# Mutating a nanobody against a Lactococcus HTH-type transcriptional regulator

The target is an HTH-type transcriptional regulator from Lactococcus, with this sequence: MISRRLLLFHLISDEALQDIKGGCLCGNIRRIRLDKLMTQDMLANKLYVTKQAISYWETGRRKPSIDNLIRLKHLFNVSYEELFK

The starting nanobody, numbered sequentially like the target, is: QVQLQESGGGLVQAGGSLRLSCAASGQTSSIAVMGWFRQAPGKEREFVALIPSRGGSTYYADSVQGRFTISRDNAETTVYLQMNSLKPEDTAVYYCAARTASAFILEIGAVYWGQGTQVTVSS

Structure prediction before any mutation:
């Protein structure tokens, strides 16, 4: 079992993701993407998802899966603190 | 590896125009996208515009759409931001940025930043 501290800092449960206001994650995805000079198409291509999926994540209409969240964090090369701040 | 130098900032009255330039030097053949950001006092840096180096569409922040135009000199790695119908809320330090290409699809290239140029729009 992953420690509570690791869960709080490195992995986010489905309940924690549902409790996070969409403005933090969805706005941060958009901000970091633009800081990397990427269009939604460019990010979608890097993640093997559709542009529409990126748009849904950035507007808060849908949440990325845990796998896609891990890929986003790796691709952006940022901490989970930065991604959820 | 890539150095960026902005120029063209200054003081202008509301409704006026300015043209910013960003000259890239160093390993400029690796640049995939260039763009502009701005930071007003007490605010977070915000995206303004981007232009891909090899085709593709320009993209603008909603707040500047229709007023600002990003363009590129194909003979040199110089990017311009034509700013028309300027408003006091456009007052900020404007930063040029460039992102390099990565050989690996699962990596984003590095982003390089200029030192910034001040734009002040008086009413």
């Amino acid at each position: 079992m992953i420690s509570r501290r690791l869960l709080l800092f490195h992995l986010i449960s489905d309940e924690a993701l549902q409790d996070i206001k969409g403005g933090c994650l969805c706005g941060n995805i958009r901000r970091i993407r633009l800081d990397k000079l990427m269009t939604q198409d460019m990010l979608a291509n890097k993640l093997y998802v559709t542009k529409q999926a990126i748009s849904y994540w950035e507007t808060g209409r849908r949440k990325p899966s845990i796998d896609n969240l891990i890929r986003l964090k790796h691709l952006f090369n940022v901490s989970y603190e930065e991604l959820f701040k | 590896q890539v150095q960026l130098q902005e120029s063209g900032g200054g003081l202008v009255q509301a409704g006026g125009s300015l043209r910013l330039s960003c000259a890239a030097s160093g390993q400029t053949s690796s640049i995939a996208v260039m763009g502009w950001f701005r930071q007003a006092p007490g605010k977070e840096r915000e995206f303004v515009a981007l232009i891909p180096s090899r085709g593709g569409s320009t993209y603008y922040a909603d707040s500047v759409q229709g007023r600002f135009t990003i363009s590129r000199d194909n003979a040199e790695t110089t990017v311009y931001l034509q700013m028309n119908s300027l408003k006091p809320e456009d007052t900020a330090v404007y930063y040029c940025a460039a992102r390099t290409a990565s050989a690996f699809i699962l990596e984003i290239g590095a982003v390089y930043w200029g030192q910034g140029t001040q734009v002040t729009v008086s009413s």

All structures and binding effects here are predictions from computer-generated interfaces, and none has been measured.

1. Design 1 puts I108Y into CDR3 of the starting nanobody, our first template, and is predicted to bind worse. Isoleucine nestles among target K36, M38, L75 and F76, whereas tyrosine keeps only L75. Nearby, binder I105 loses its hold on target K46. The rigid, hydroxyl-tipped ring is probably a poor fit for this largely nonpolar patch.

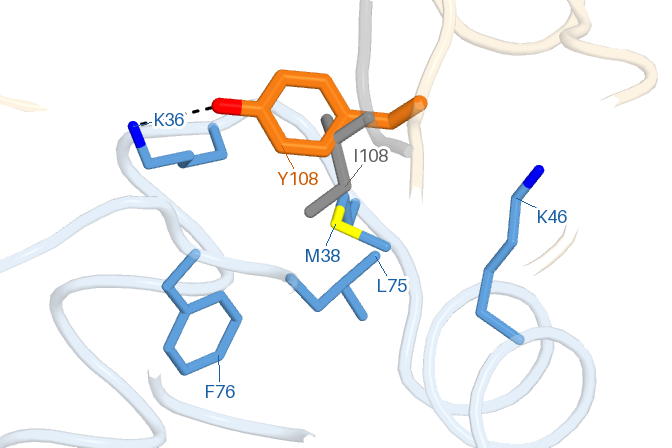
I108Y beside target K36, M38, K46, L75 and F76, with the old side chain gray, the new one orange and target residues blue. Each close-up shows one of several predicted models, with close polar atoms joined by dashes; the text counts only contacts that most of the models share.

2. I108L is expected to enhance affinity. Leucine keeps target M38 and L75 and trades K36 and F76 for K46. In CDR2, binder P52 and Y59 gain contacts with target T39 and Q40, respectively. Leucine is as large and greasy as isoleucine but branches farther from the backbone, which may let the nanobody seat more comfortably. This becomes the template.

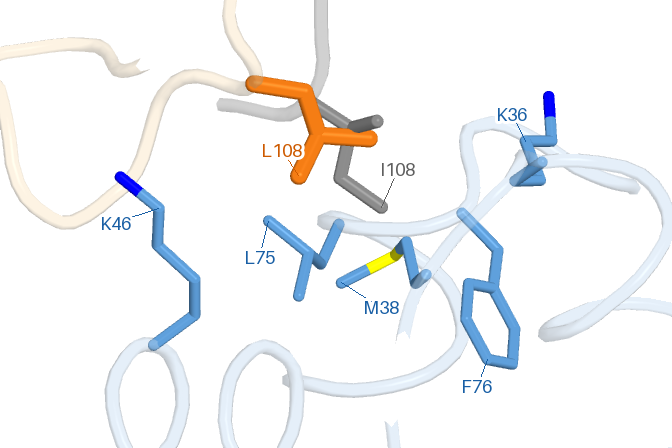
I108L with target K36, M38, K46, L75 and F76.

3. With V111I in CDR3, predicted binding is essentially unchanged. Valine makes no lasting contact, and the longer isoleucine reaches target L37. However, binder R99 stops resting against L37 and binder I105 slips from target K46, so gains and losses may cancel. The template stays.

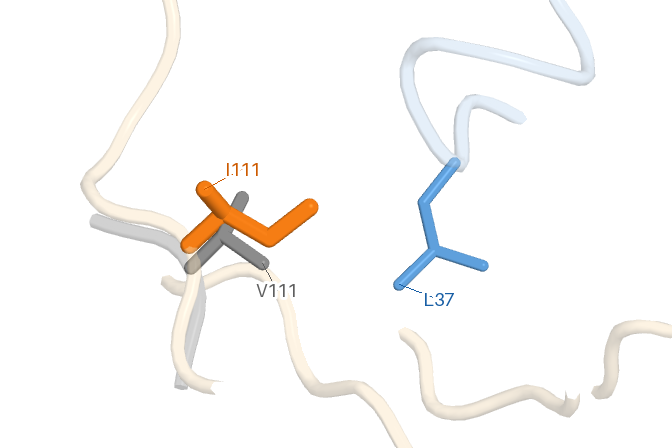
V111I next to target L37.

4. P52D in CDR2 ranks about level with the template. Proline lies against target T39, which aspartate only grazes. That small contact seems dispensable, and a charge appears tolerable here. The mutation is not carried forward from this design.

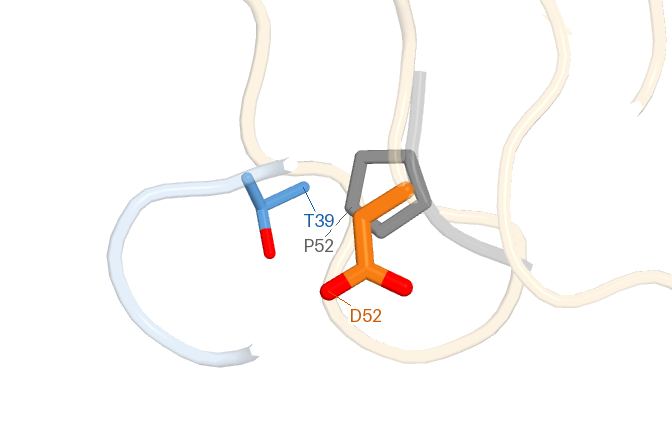
P52D next to target T39.

5. Combining P52D with the CDR3 mutations I105P and L106G gives stronger predicted binding. Proline keeps isoleucine's contact with target Y48 but gives up those with K46, including a backbone hydrogen bond it cannot donate. Position 106 stays marginal before and after, so added contact does not explain the gain. A rigid proline followed by a flexible glycine may favor a useful turn. P52D alone was neutral, which points toward this pair without separating them. All three enter the template.

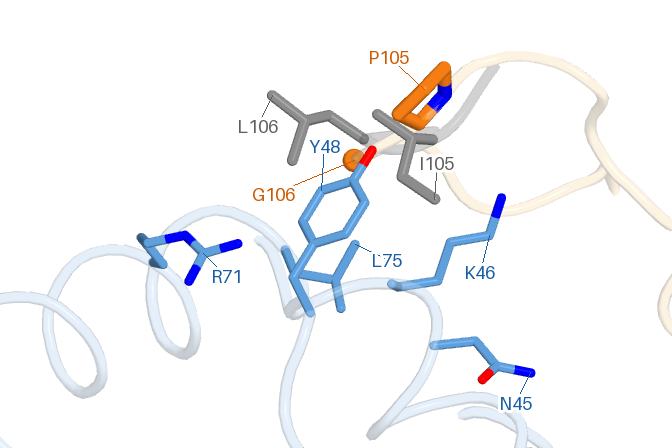
I105P and L106G with target N45, K46, Y48, R71 and L75.

6. L50T in CDR2 ranks far worse. Leucine covers target L34 and L37, and with threonine the nanobody has no reliably predicted position on the target. A shorter, polar side chain presumably leaves these two leucines poorly buried. The template keeps L50.

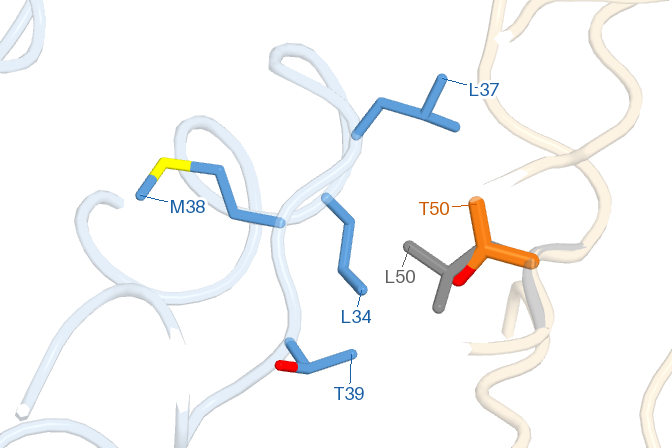
L50T, laid onto the template's pose, with target L34, L37, M38 and T39.

7. Together, A98W and G106E in CDR3 are expected to reduce affinity. Tryptophan only skims target L37, as alanine did, and glutamate brushes target L75 without pairing with K46. The contacts say little about the loss. Added bulk or the removal of glycine could strain the loop, and neither mutation is kept.

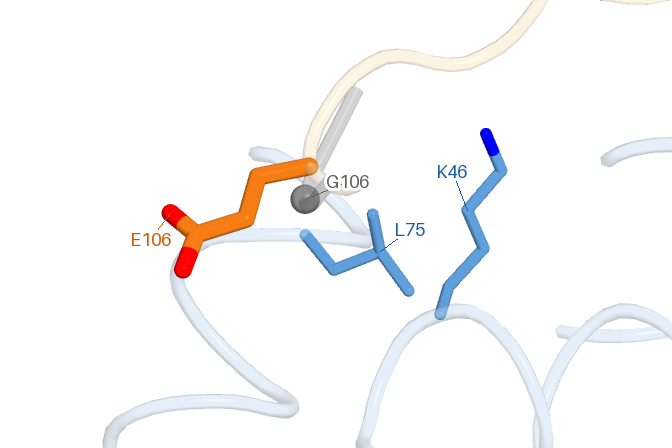
G106E near target K46 and L75.

8. The design with Y59W, S102H and G106R is predicted to bind worse. Tryptophan keeps target L34 and T39 but loses tyrosine's contacts with Q40, hydrogen bond included. Arginine adds hydrogen bonds to target N45 and K46 and leans on Y48. Meanwhile, binder positions 102, 104 and 107 lose their backbone hydrogen bonds to K46, although E107 gains a salt bridge to it. The new interactions may not repay the disturbed backbone arrangement, and the template stands.

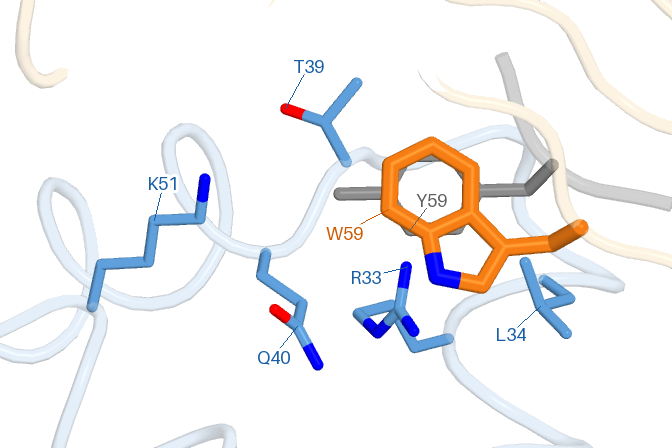
Y59W with target R33, L34, T39, Q40 and K51.

9. Predicted binding is weaker with V33T in CDR1, E107V and L108I. Threonine adds a hydrogen bond to the backbone of target L37, valine preserves the backbone bond to target K46, and isoleucine regains target K36 and F76. Elsewhere, binder L50, Y59 and P105 lose target L34, Q40 and Y48, respectively. The result agrees with design 2's preference for leucine at 108, but the other mutations may contribute. None is kept.

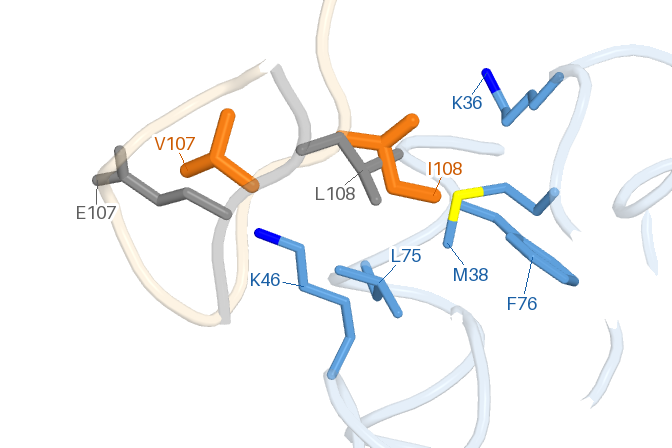
L108I and E107V with target K36, M38, K46, L75 and F76.

10. M34W in CDR1 plus R99K in CDR3 ranks far below the template. Arginine hydrogen-bonds to the backbone of target K36 and lies along L37 and M42, while lysine retains only L37. Since both are positive, arginine's reach and flat, hydrogen-bonding tip may be what matters. Binder position 34 hardly meets the target either way, but tryptophan could crowd the nanobody's own core. Both mutations are dropped.

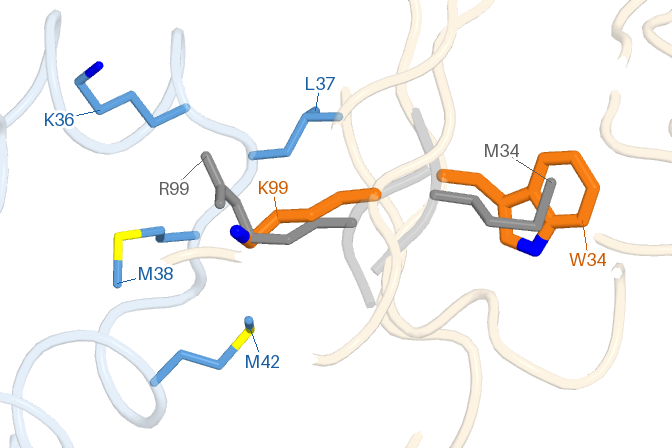
R99K and M34W with target K36, L37, M38 and M42.

11. Y59G with V111I is predicted to bind better. Glycine surrenders tyrosine's contacts with target L34, T39 and Q40, while isoleucine again reaches target L37. The binder's framework residue D62 now forms a salt bridge with target R30, perhaps because removing the ring lets that edge approach. V111I was neutral on an earlier template, so Y59G or the combination is the likelier cause. Both join the template.

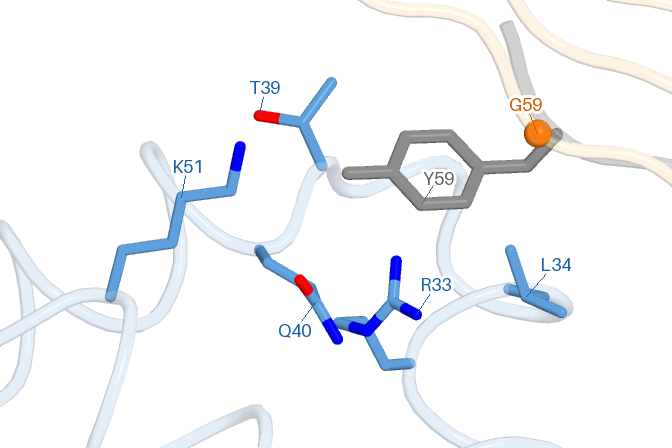
Y59G with target R33, L34, T39, Q40 and K51.

12. Introducing V33M, R99H and S102D is expected to reduce affinity sharply. In the template, V33 and R99 both touch target L37, R99 bonds to the backbone of target K36, and S102 bonds to target K46. The variant yields no trustworthy binding geometry, so its contacts cannot be read. Histidine lacks arginine's reach and methionine may crowd L37, but no single cause is isolated. The template is unchanged.

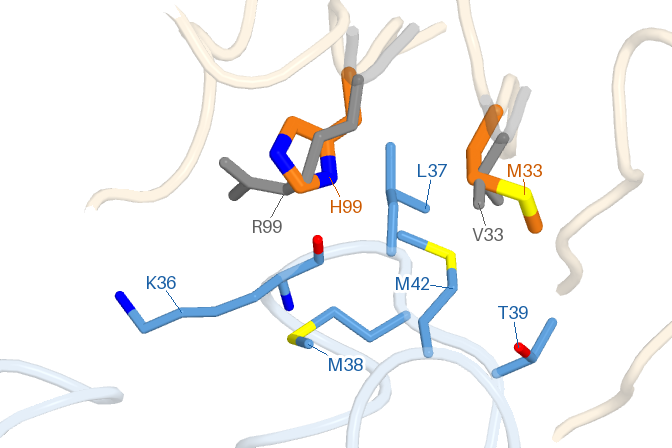
R99H and V33M with target K36, L37, M38, T39 and M42.

13. A98I, S102W and P105W together rank worse. Position 98 remains at the fringe of target L37, and neither tryptophan finds a steady partner. Gone are proline's contact with target Y48 and the backbone hydrogen bonds from binder 102 and 104 to target K46. Large rings probably disrupt the turn that presents this backbone, and the mutations are discarded.

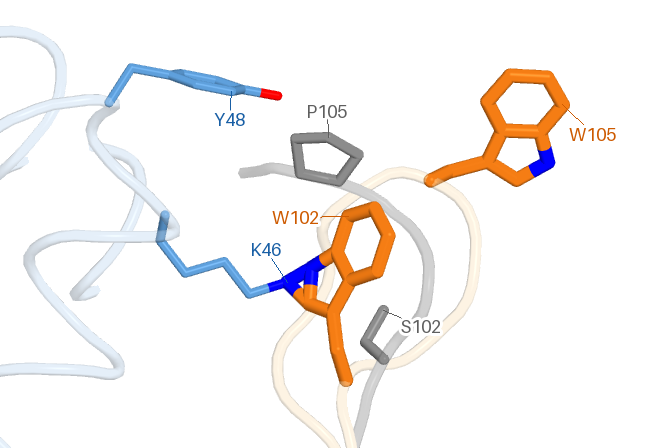
S102W and P105W with target K46 and Y48.

14. Predicted binding is far weaker with V33L, E107Y and L108Y. The original residues engage target L37, K46 and the M38/L75 patch, respectively, and the variant cannot be placed on the target with confidence. Tyrosine at 108 also fared poorly in design 1, making it a suspect, though all three mutations add bulk. The template holds.

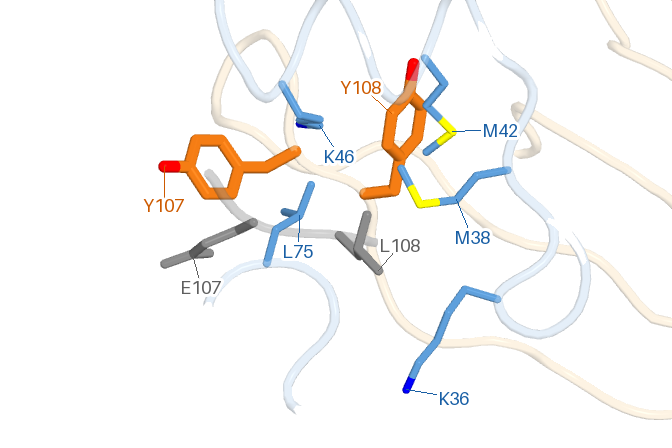
L108Y and E107Y, laid onto the template's pose, with target K36, M38, M42, K46 and L75.

15. The set L50V, S57T and F104Y is predicted to bind worse. In CDR2, valine keeps target L37 and picks up T39 but loses L34, while threonine comes closer to T39 than serine did and hydrogen-bonds to target D41. Position 104 keeps its backbone bond to target K46. Read alongside design 6, this suggests that position 50 needs leucine's length, although it is not isolated here. None is adopted.

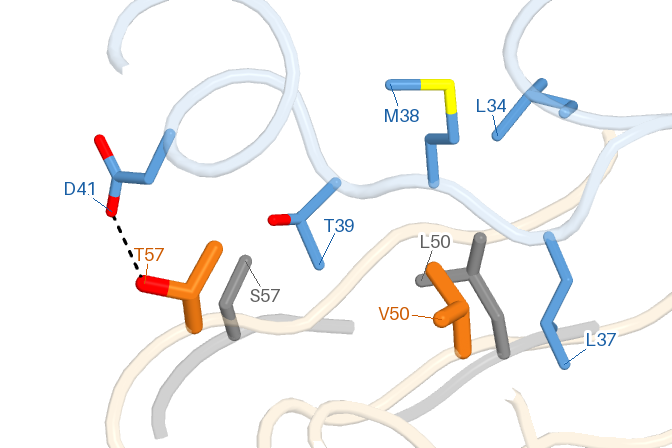
L50V and S57T with target L34, L37, M38, T39 and D41.

16. G35A in CDR1 ranks far worse. Glycine scarcely touches target L37, and alanine's methyl group meets it directly. The extra contact probably amounts to crowding: L37 may need the space that a missing side chain leaves. The template retains glycine.

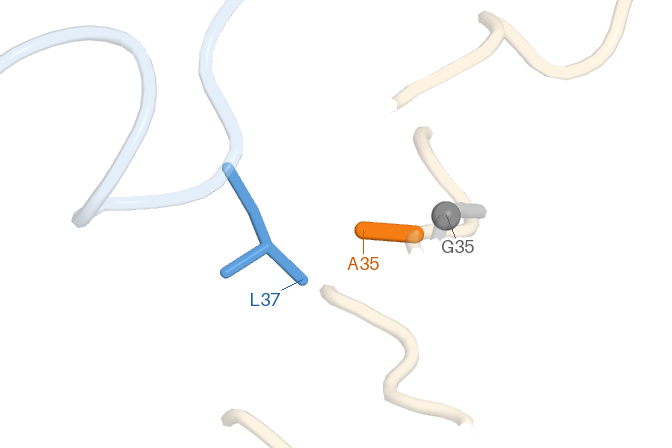
G35A next to target L37.

The best overall is design 11, which carries P52D, Y59G, I105P, L106G, I108L and V111I. It has a confidently modelled interface and is predicted to bind far better than the starting nanobody.

Its sequence is: QVQLQESGGGLVQAGGSLRLSCAASGQTSSIAVMGWFRQAPGKEREFVALIDSRGGSTGYADSVQGRFTISRDNAETTVYLQMNSLKPEDTAVYYCAARTASAFPGELGAIYWGQGTQVTVSS

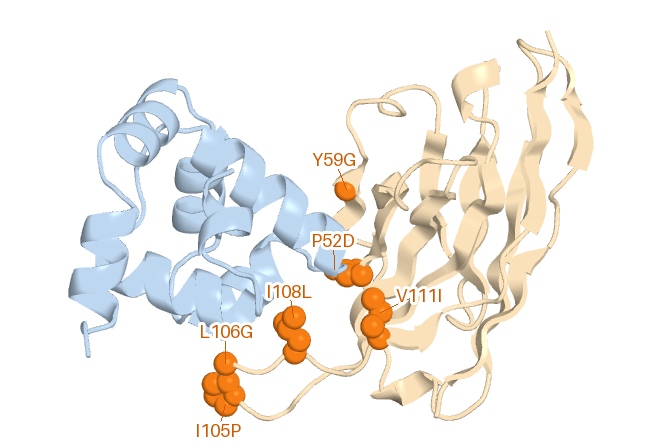
The final complex, with the target pale blue, the binder pale orange and side chains that differ from the start as orange spheres.

The predictions favor a close but uncrowded fit around target L37, supplied by binder V33, F37, L50, R99 and I111, with glycine at binder 35 leaving room. Binder F47 and L50 cover target L34, and threonine is a poor substitute at 50. Arginine appears preferred at 99, where it also bonds to the backbone of target K36, though it was only replaced alongside other mutations.

In CDR3, the favored side chain against target M38 and L75 is leucine at 108, ahead of isoleucine and tyrosine. The backbone of binder 102, 104 and 107 holds target K46, while P105 rests on target Y48 with glycine next in the loop. At the framework edge, the best design pairs glycine at 59 with an acidic D62 facing target R30.

The predictions argue against filling the space at binder 35, shortening 50 or 99, and loading CDR3 with large rings. They also give little reason to chase contacts for their own sake, since several designs that add hydrogen bonds still rank worse.